A helical minibinder against a Pseudomonadota lysozyme

The starting design was a 63-residue minibinder that laid its first two helices against a lysozyme from Pseudomonadota. Its structures, and every effect described here, were computed rather than measured.

Target sequence: MRHIDTIIIHGAHTPPGMDIGVAEMRPWHTDPPPEGRGWDDIGYNYVIRRSGKTEPGRDLDRDGDVDEEIGAHAYGHNAQSIGICLVGGRAEDADRPDFNYTAAQMLALTVLVEHLRRRFPTIRRVIGHRDVNPGKACPCFDVGAFFAGMPEAATFQGGGA

Starting design: METKEEKFEKWLKKNLEKFLEMMKNFSEEIREKQIKEMVEQLEENDKDYLIDYLYEKAKEIWY

Co-folded model of the target and the binder:
Amino acid sequence: MRHIDTIIIHGAHTPPGMDIGVAEMRPWHTDPPPEGRGWDDIGYNYVIRRSGKTEPGRDLDRDGDVDEEIGAHAYGHNAQSIGICLVGGRAEDADRPDFNYTAAQMLALTVLVEHLRRRFPTIRRVIGHRDVNPGKACPCFDVGAFFAGMPEAATFQGGGA
Amino acid sequence: METKEEKFEKWLKKNLEKFLEMMKNFSEEIREKQIKEMVEQLEENDKDYLIDYLYEKAKEIWY
Repeated sequence: MRHIDTIIIHGAHTPPGMDIGVAEMRPWHTDPPPEGRGWDDIGYNYVIRRSGKTEPGRDLDRDGDVDEEIGAHAYGHNAQSIGICLVGGRAEDADRPDFNYTAAQMLALTVLVEHLRRRFPTIRRVIGHRDVNPGKACPCFDVGAFFAGMPEAATFQGGGA
Repeated sequence: METKEEKFEKWLKKNLEKFLEMMKNFSEEIREKQIKEMVEQLEENDKDYLIDYLYEKAKEIWY
């Protein structure tokens, strides 16, 4: 079991009208250049659709456990992190970052983060892609502020379940 | 005396209220669509006990 200390939140940089998931995004990563990246699989561990539906992503060994998959989502940080991608984050009318994730997406993100913190008690941070790559606006919001005050999960020393 | 579950529920309720406040300026059509999507996420994650709370707060915040 790999040591995971970080959850990194991404945006797909897609307009709010584009309702897609893993099936649509996988070729962006796996198709040969120049259309895709030529990778073995989608780079994210999870994708959260506009509806909030959470889809498993990278699964090279086809065992269904995407949490153990080392992603391709944050150069230099993949080995110890889980990458979660929110579909959205681009303005409808321009190629610029825009916070436009749905309430259902943010709720689904919250629930997934709680689950992962329970499974991986070593997780110390939930951050955005821009927090480890200063040239990026992705995911277009302050992830640390969003999760501020979230109670500790299974690793809290003062409590039981 | 507050359990871990009660602490998380309290924090989650604050976030649900924040999401409802964000939606206040949306059209009624968009609000209805998004609240139904939120309900689906609550149901899928064994939090259906929050659905009545969500609708109750939507009435308070939006109307």

On the binder's first helix, Phe8 lay against the target's Glu114 and Met150, while Trp11 covered Thr110 and the stretch from Phe147 to Pro151. The binder's Leu16, Phe19, Met38, Gln41 and Leu42 surrounded Leu107 on a target helix, and Glu37 reached the target's loop residue Ser51. Each design below was built on and compared with the reference, meaning the best design up to then. All swaps were in the binder.

1. Glu37 to Pro caused a large predicted loss. Glu37 had rested against the target's Ser51, but the new design could not be placed with confidence. Proline lacks a backbone NH for helical hydrogen bonding, so it probably disturbed the second helix.

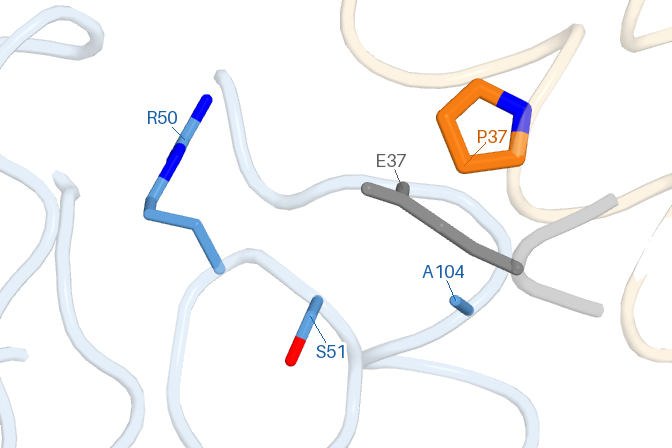
Glu37 to Pro, laid onto the earlier pose near target Arg50, Ser51 and Ala104, with the old side chain gray, the new one orange and target residues blue. The close-ups each come from a single predicted structure, whose polar contacts are dashed; only those that persist from model to model count as bonds in the text.

2. With Phe8 to Tyr, predicted binding was unchanged. The ring kept its contacts with the target's Glu114 and Met150 and added Pro151. The extra hydroxyl was apparently tolerated, but the swap was not kept.

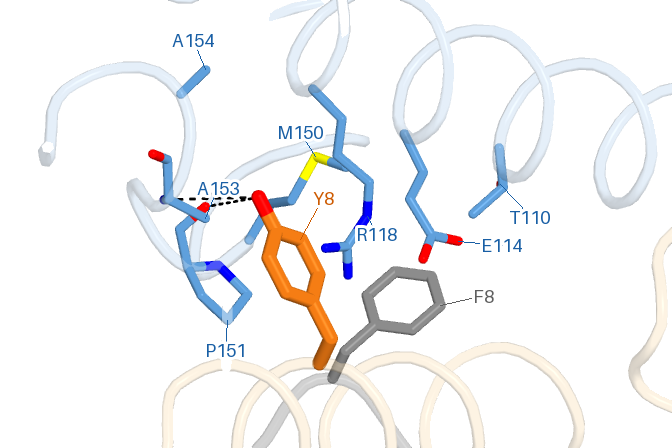
Phe8 to Tyr beside target Glu114, Met150 and Pro151.

3. Gln41 to Ile gave a large predicted gain. This second-helix position still touched the target's Gly52, Leu107 and Ala108, and now reached Ala104 too. Those side chains offer an amide no hydrogen-bond partner, so a branched hydrocarbon probably suited them better. Elsewhere, the binder's Lys47 gained a salt bridge to target Glu114. This design became the reference.

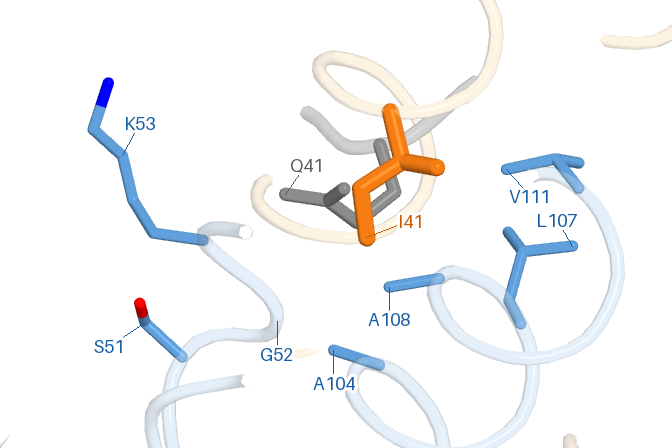
Gln41 to Ile among target Gly52, Ala104, Leu107 and Ala108.

4. Phe8 to Asn with Leu16 to Met reduced predicted binding. Asn8 hydrogen-bonded to the target's Glu114 but gave up Met150 and Pro151, and Met16 only grazed target Leu107. The binder's Trp11 also lost its hydrogen bond to the backbone of target Ala148. Thinner nonpolar contact at either position could have been responsible.

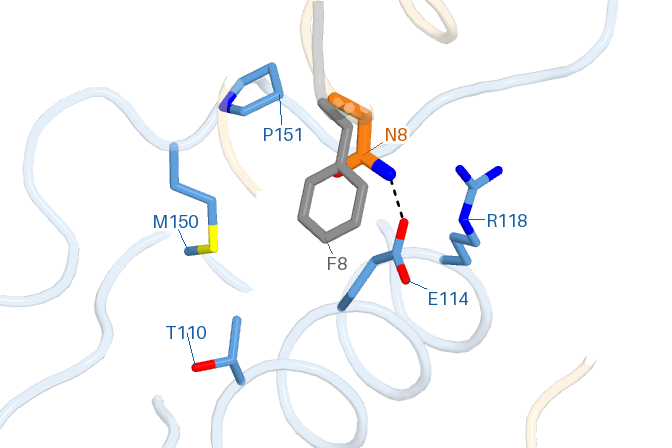
Phe8 to Asn near target Glu114, Met150 and Pro151.

5. Trp11 to Leu with Phe19 to Val brought a predicted loss. Leu11 made no lasting contact where tryptophan had spanned the target's Thr110 and Phe147 to Pro151. Val19 kept target Met106 and Phe146 but traded Leu107 for Ala103, and the binder shifted position. Shrinking both aromatics may have left too little to seat the first helix.

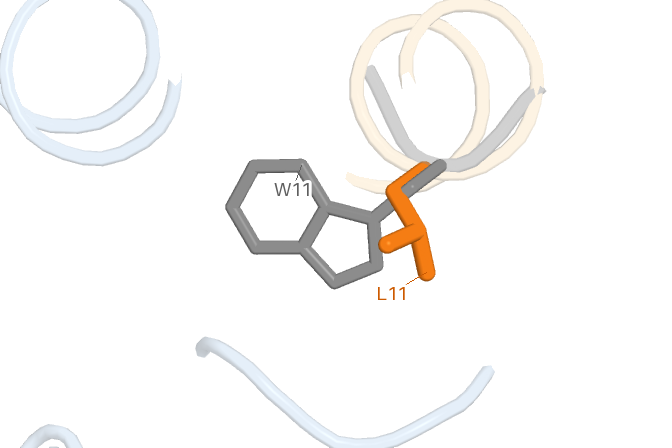
Trp11 to Leu, with the old binder laid onto the new pose and no target residue close enough to draw.

6. Leu16 to Lys with Glu37 to Tyr greatly reduced predicted binding. Lys16 no longer held onto the target's Leu107, whereas Tyr37 kept Ser51 and added Ala104. A charge in place of a nonpolar contact seemed the likelier culprit, though neither swap was tested alone.

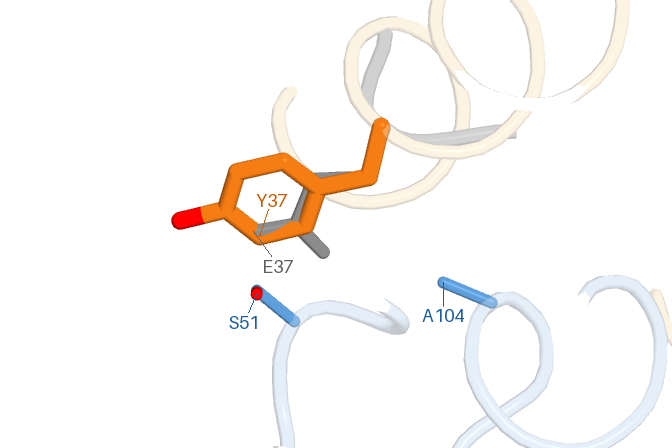
Glu37 to Tyr beside target Ser51 and Ala104.

7. Asn45 to Tyr left predicted binding unchanged. Asparagine had touched the target's Val111, and the ring extended to Leu112 and His115 as well. Covering more of that helix brought no evident benefit, so Asn45 stayed.

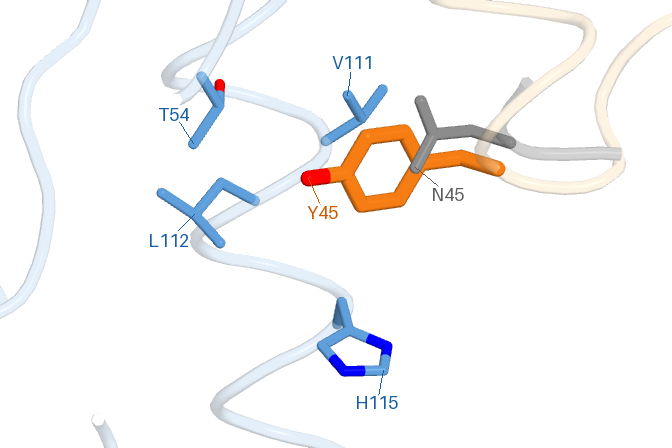
Asn45 to Tyr against target Val111, Leu112 and His115.

8. For Trp11 to Phe with Glu37 to Leu, predicted binding was essentially unchanged. Phe11 retained the target's Phe147, Gly149 and Met150, but lost Thr110, Pro151 and the Ala148 hydrogen bond. Leu37 added target Ala104 to its Ser51 contact. Either both swaps were tolerated or one offset the other, and neither was kept.

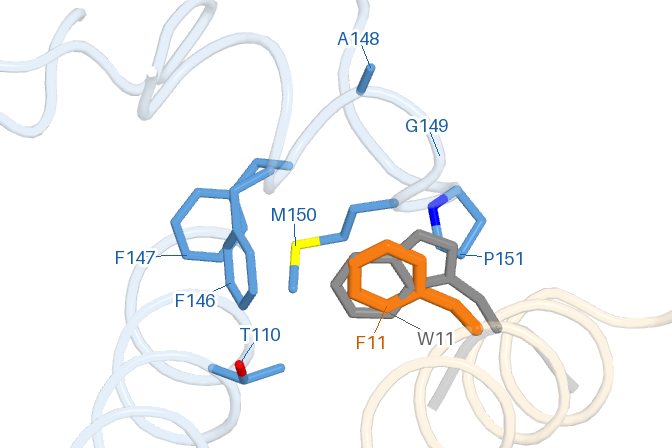
Trp11 to Phe near target Phe147, Gly149 and Met150.

9. Asn15 to Val produced a predicted loss. Asparagine had only brushed the target's Phe146, and valine made similarly faint contact with Phe146 and Thr110. The binder's Trp11 lost its bond to target Ala148. Valine is a poor helix former and may have unsettled this turn, but the contacts gave no firm explanation.

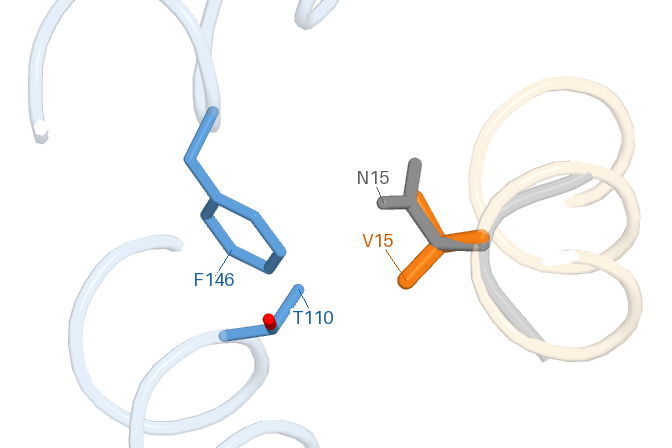
Asn15 to Val near target Thr110 and Phe146.

10. Met23 to Asn reduced predicted binding. Methionine, on the first helix, had rested on the target's Ala103, which asparagine hardly reached. A short polar side chain was probably a poor cover for that methyl group.

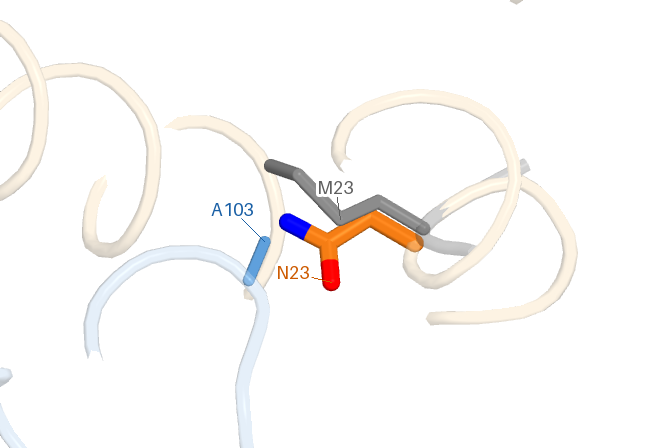
Met23 to Asn opposite target Ala103.

11. Lys7 to Arg with Phe19 to Tyr led to a predicted loss. Arg7 touched the target's Pro151 as lysine had. Tyr19 kept target Met106, Leu107 and Phe146 and added a hydrogen bond to Thr110. The contacts did not explain the result, although burying a hydroxyl can cost more than its bond repays.

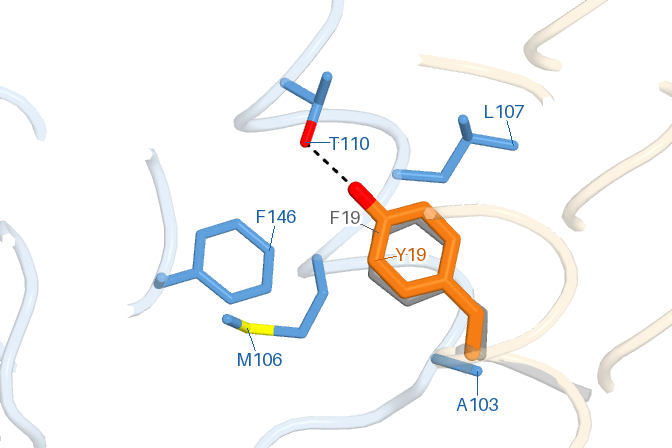
Phe19 to Tyr among target Met106, Leu107, Thr110 and Phe146.

12. Leu12 to Phe with Lys47 to Ser caused a large predicted loss. Leucine had just skimmed the target's Leu107 and Thr110, while phenylalanine pressed against both and Val111. On the third helix, Ser47 gave up lysine's contact with target Val111 and its salt bridge to Glu114. Losing those interactions, crowding by the ring, or both could account for the drop.

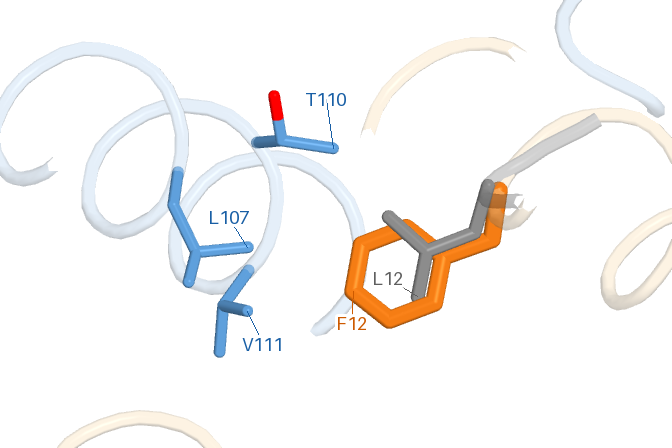
Leu12 to Phe against target Leu107, Thr110 and Val111.

13. With Leu16 to Met and Lys47 to Arg, predicted binding was reduced. Met16 again had little hold on the target's Leu107. Arg47 preserved the salt bridge to target Glu114, but left Val111 and came close to the likewise positive Arg118. Looser packing and charge repulsion were both plausible causes.

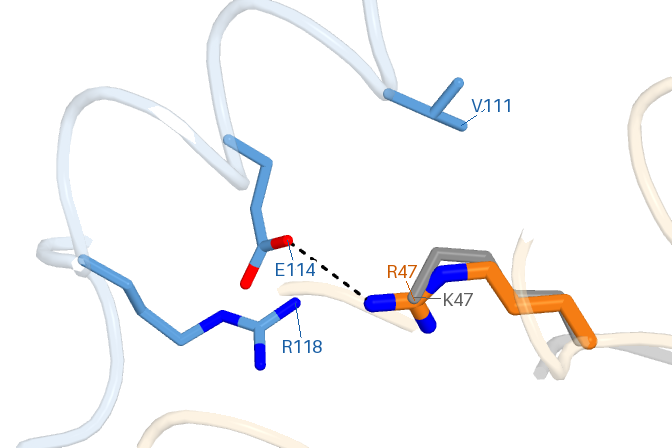
Lys47 to Arg near target Val111, Glu114 and Arg118.

14. Leu16 to Tyr with Met38 to Asp gave a large predicted loss. Both original residues had touched the target's Leu107, and Met38 also met Ala104. No reliable placement emerged, so the new contacts were unknown. A bulkier ring and a carboxylate may each have fitted this nonpolar patch poorly.

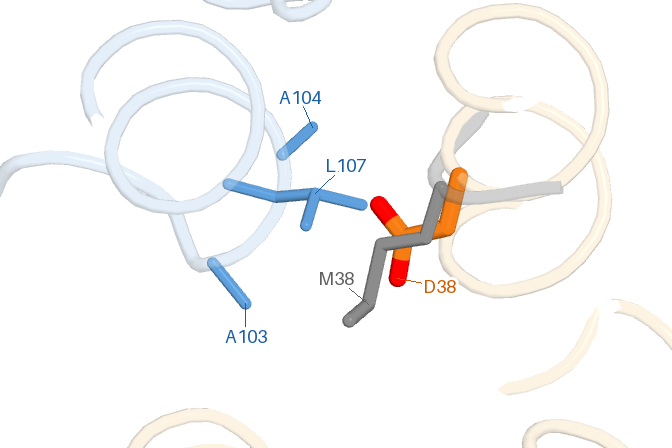
Met38 to Asp with target Ala103, Ala104 and Leu107.

15. Leu12 to Ile with Met38 to Asp greatly reduced predicted binding. Ile12 remained marginal, grazing the target's Leu107, Thr110 and now Val111. Asp38 kept target Leu107 but lost Ala104, and the binder's Lys47 slipped off Val111. Both designs containing Asp38 fared badly, which suggested, without isolating it, a penalty for burying that charge.

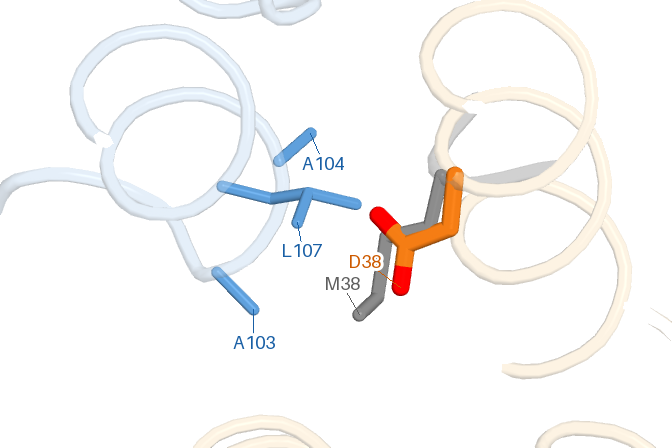
Met38 to Asp near target Ala104 and Leu107.

16. Lys4 to Tyr with Asn15 to Gln improved predicted binding. Near the start of the first helix, lysine had formed a salt bridge with the target's Glu152 and touched Ala154. Tyrosine instead hydrogen-bonded to target Glu114 and lay against Arg118 and Pro151 through Ala154. Gln15, like asparagine, only brushed target Phe146. The broader contact pointed to Tyr4, though glutamine's greater helix preference might also have helped. Both swaps entered the reference.

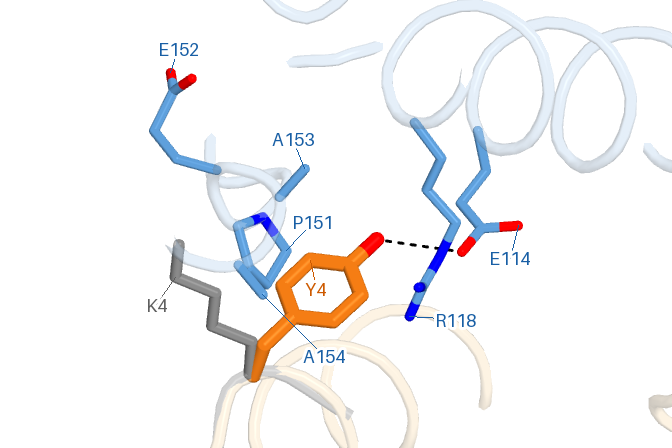
Lys4 to Tyr among target Glu114, Arg118 and Pro151 through Ala154.

17. Phe19 to Leu with Met23 to Ile gave a predicted gain. Leu19 kept the target's Met106, Leu107 and Phe146 while releasing Ala103, which Ile23 covered as methionine had. The binder's Glu40 also gained a salt bridge to target Lys53. The two aliphatic side chains may have fitted more neatly together, but their contributions were not separated. Both were kept.

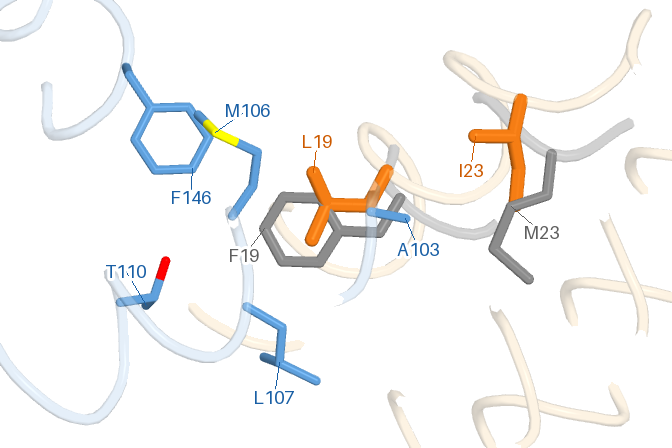
Phe19 to Leu and Met23 to Ile beside target Ala103, Met106, Leu107 and Phe146.

That last design was the best overall, combining Tyr4, Gln15, Leu19, Ile23 and Ile41. Its predicted binding was greatly improved over the start, and its interface was modelled with confidence.

Final design: METYEEKFEKWLKKQLEKLLEMIKNFSEEIREKQIKEMVEILEENDKDYLIDYLYEKAKEIWY

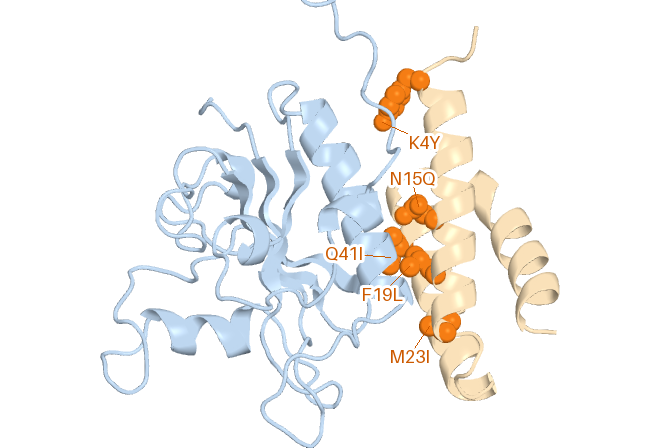
The final complex, with the target pale blue, the binder pale orange and the side chains that differ from the start as orange spheres.

Above all, the predictions favored nonpolar cover for the target's helix around Ala103, Ala104, Leu107 and Ala108. Binder Ile41 was the only swap shown to help on its own, and it sat alongside Leu16, Leu19, Ile23, Met38 and Leu42. Against the target's loop from Phe147 to Ala153, they favored aromatics at binder positions 4, 8 and 11. Polar contacts bordered these patches in the final model: binder Tyr4 bonded to target Glu114, Gln15 to the Phe146 backbone, and Glu40 and Glu44 to Lys53. Lysine at binder position 47, beside target Val111, also looked worth keeping.

The predictions disfavored proline at binder position 37, valine at 15 and asparagine at 23. On the weaker evidence of paired swaps, they also argued against charge at 16 or 38, any tested replacement for Leu16, and shrinking 11 and 19 together to leucine and valine. Extra contacts or hydrogen bonds did not by themselves ensure a predicted gain.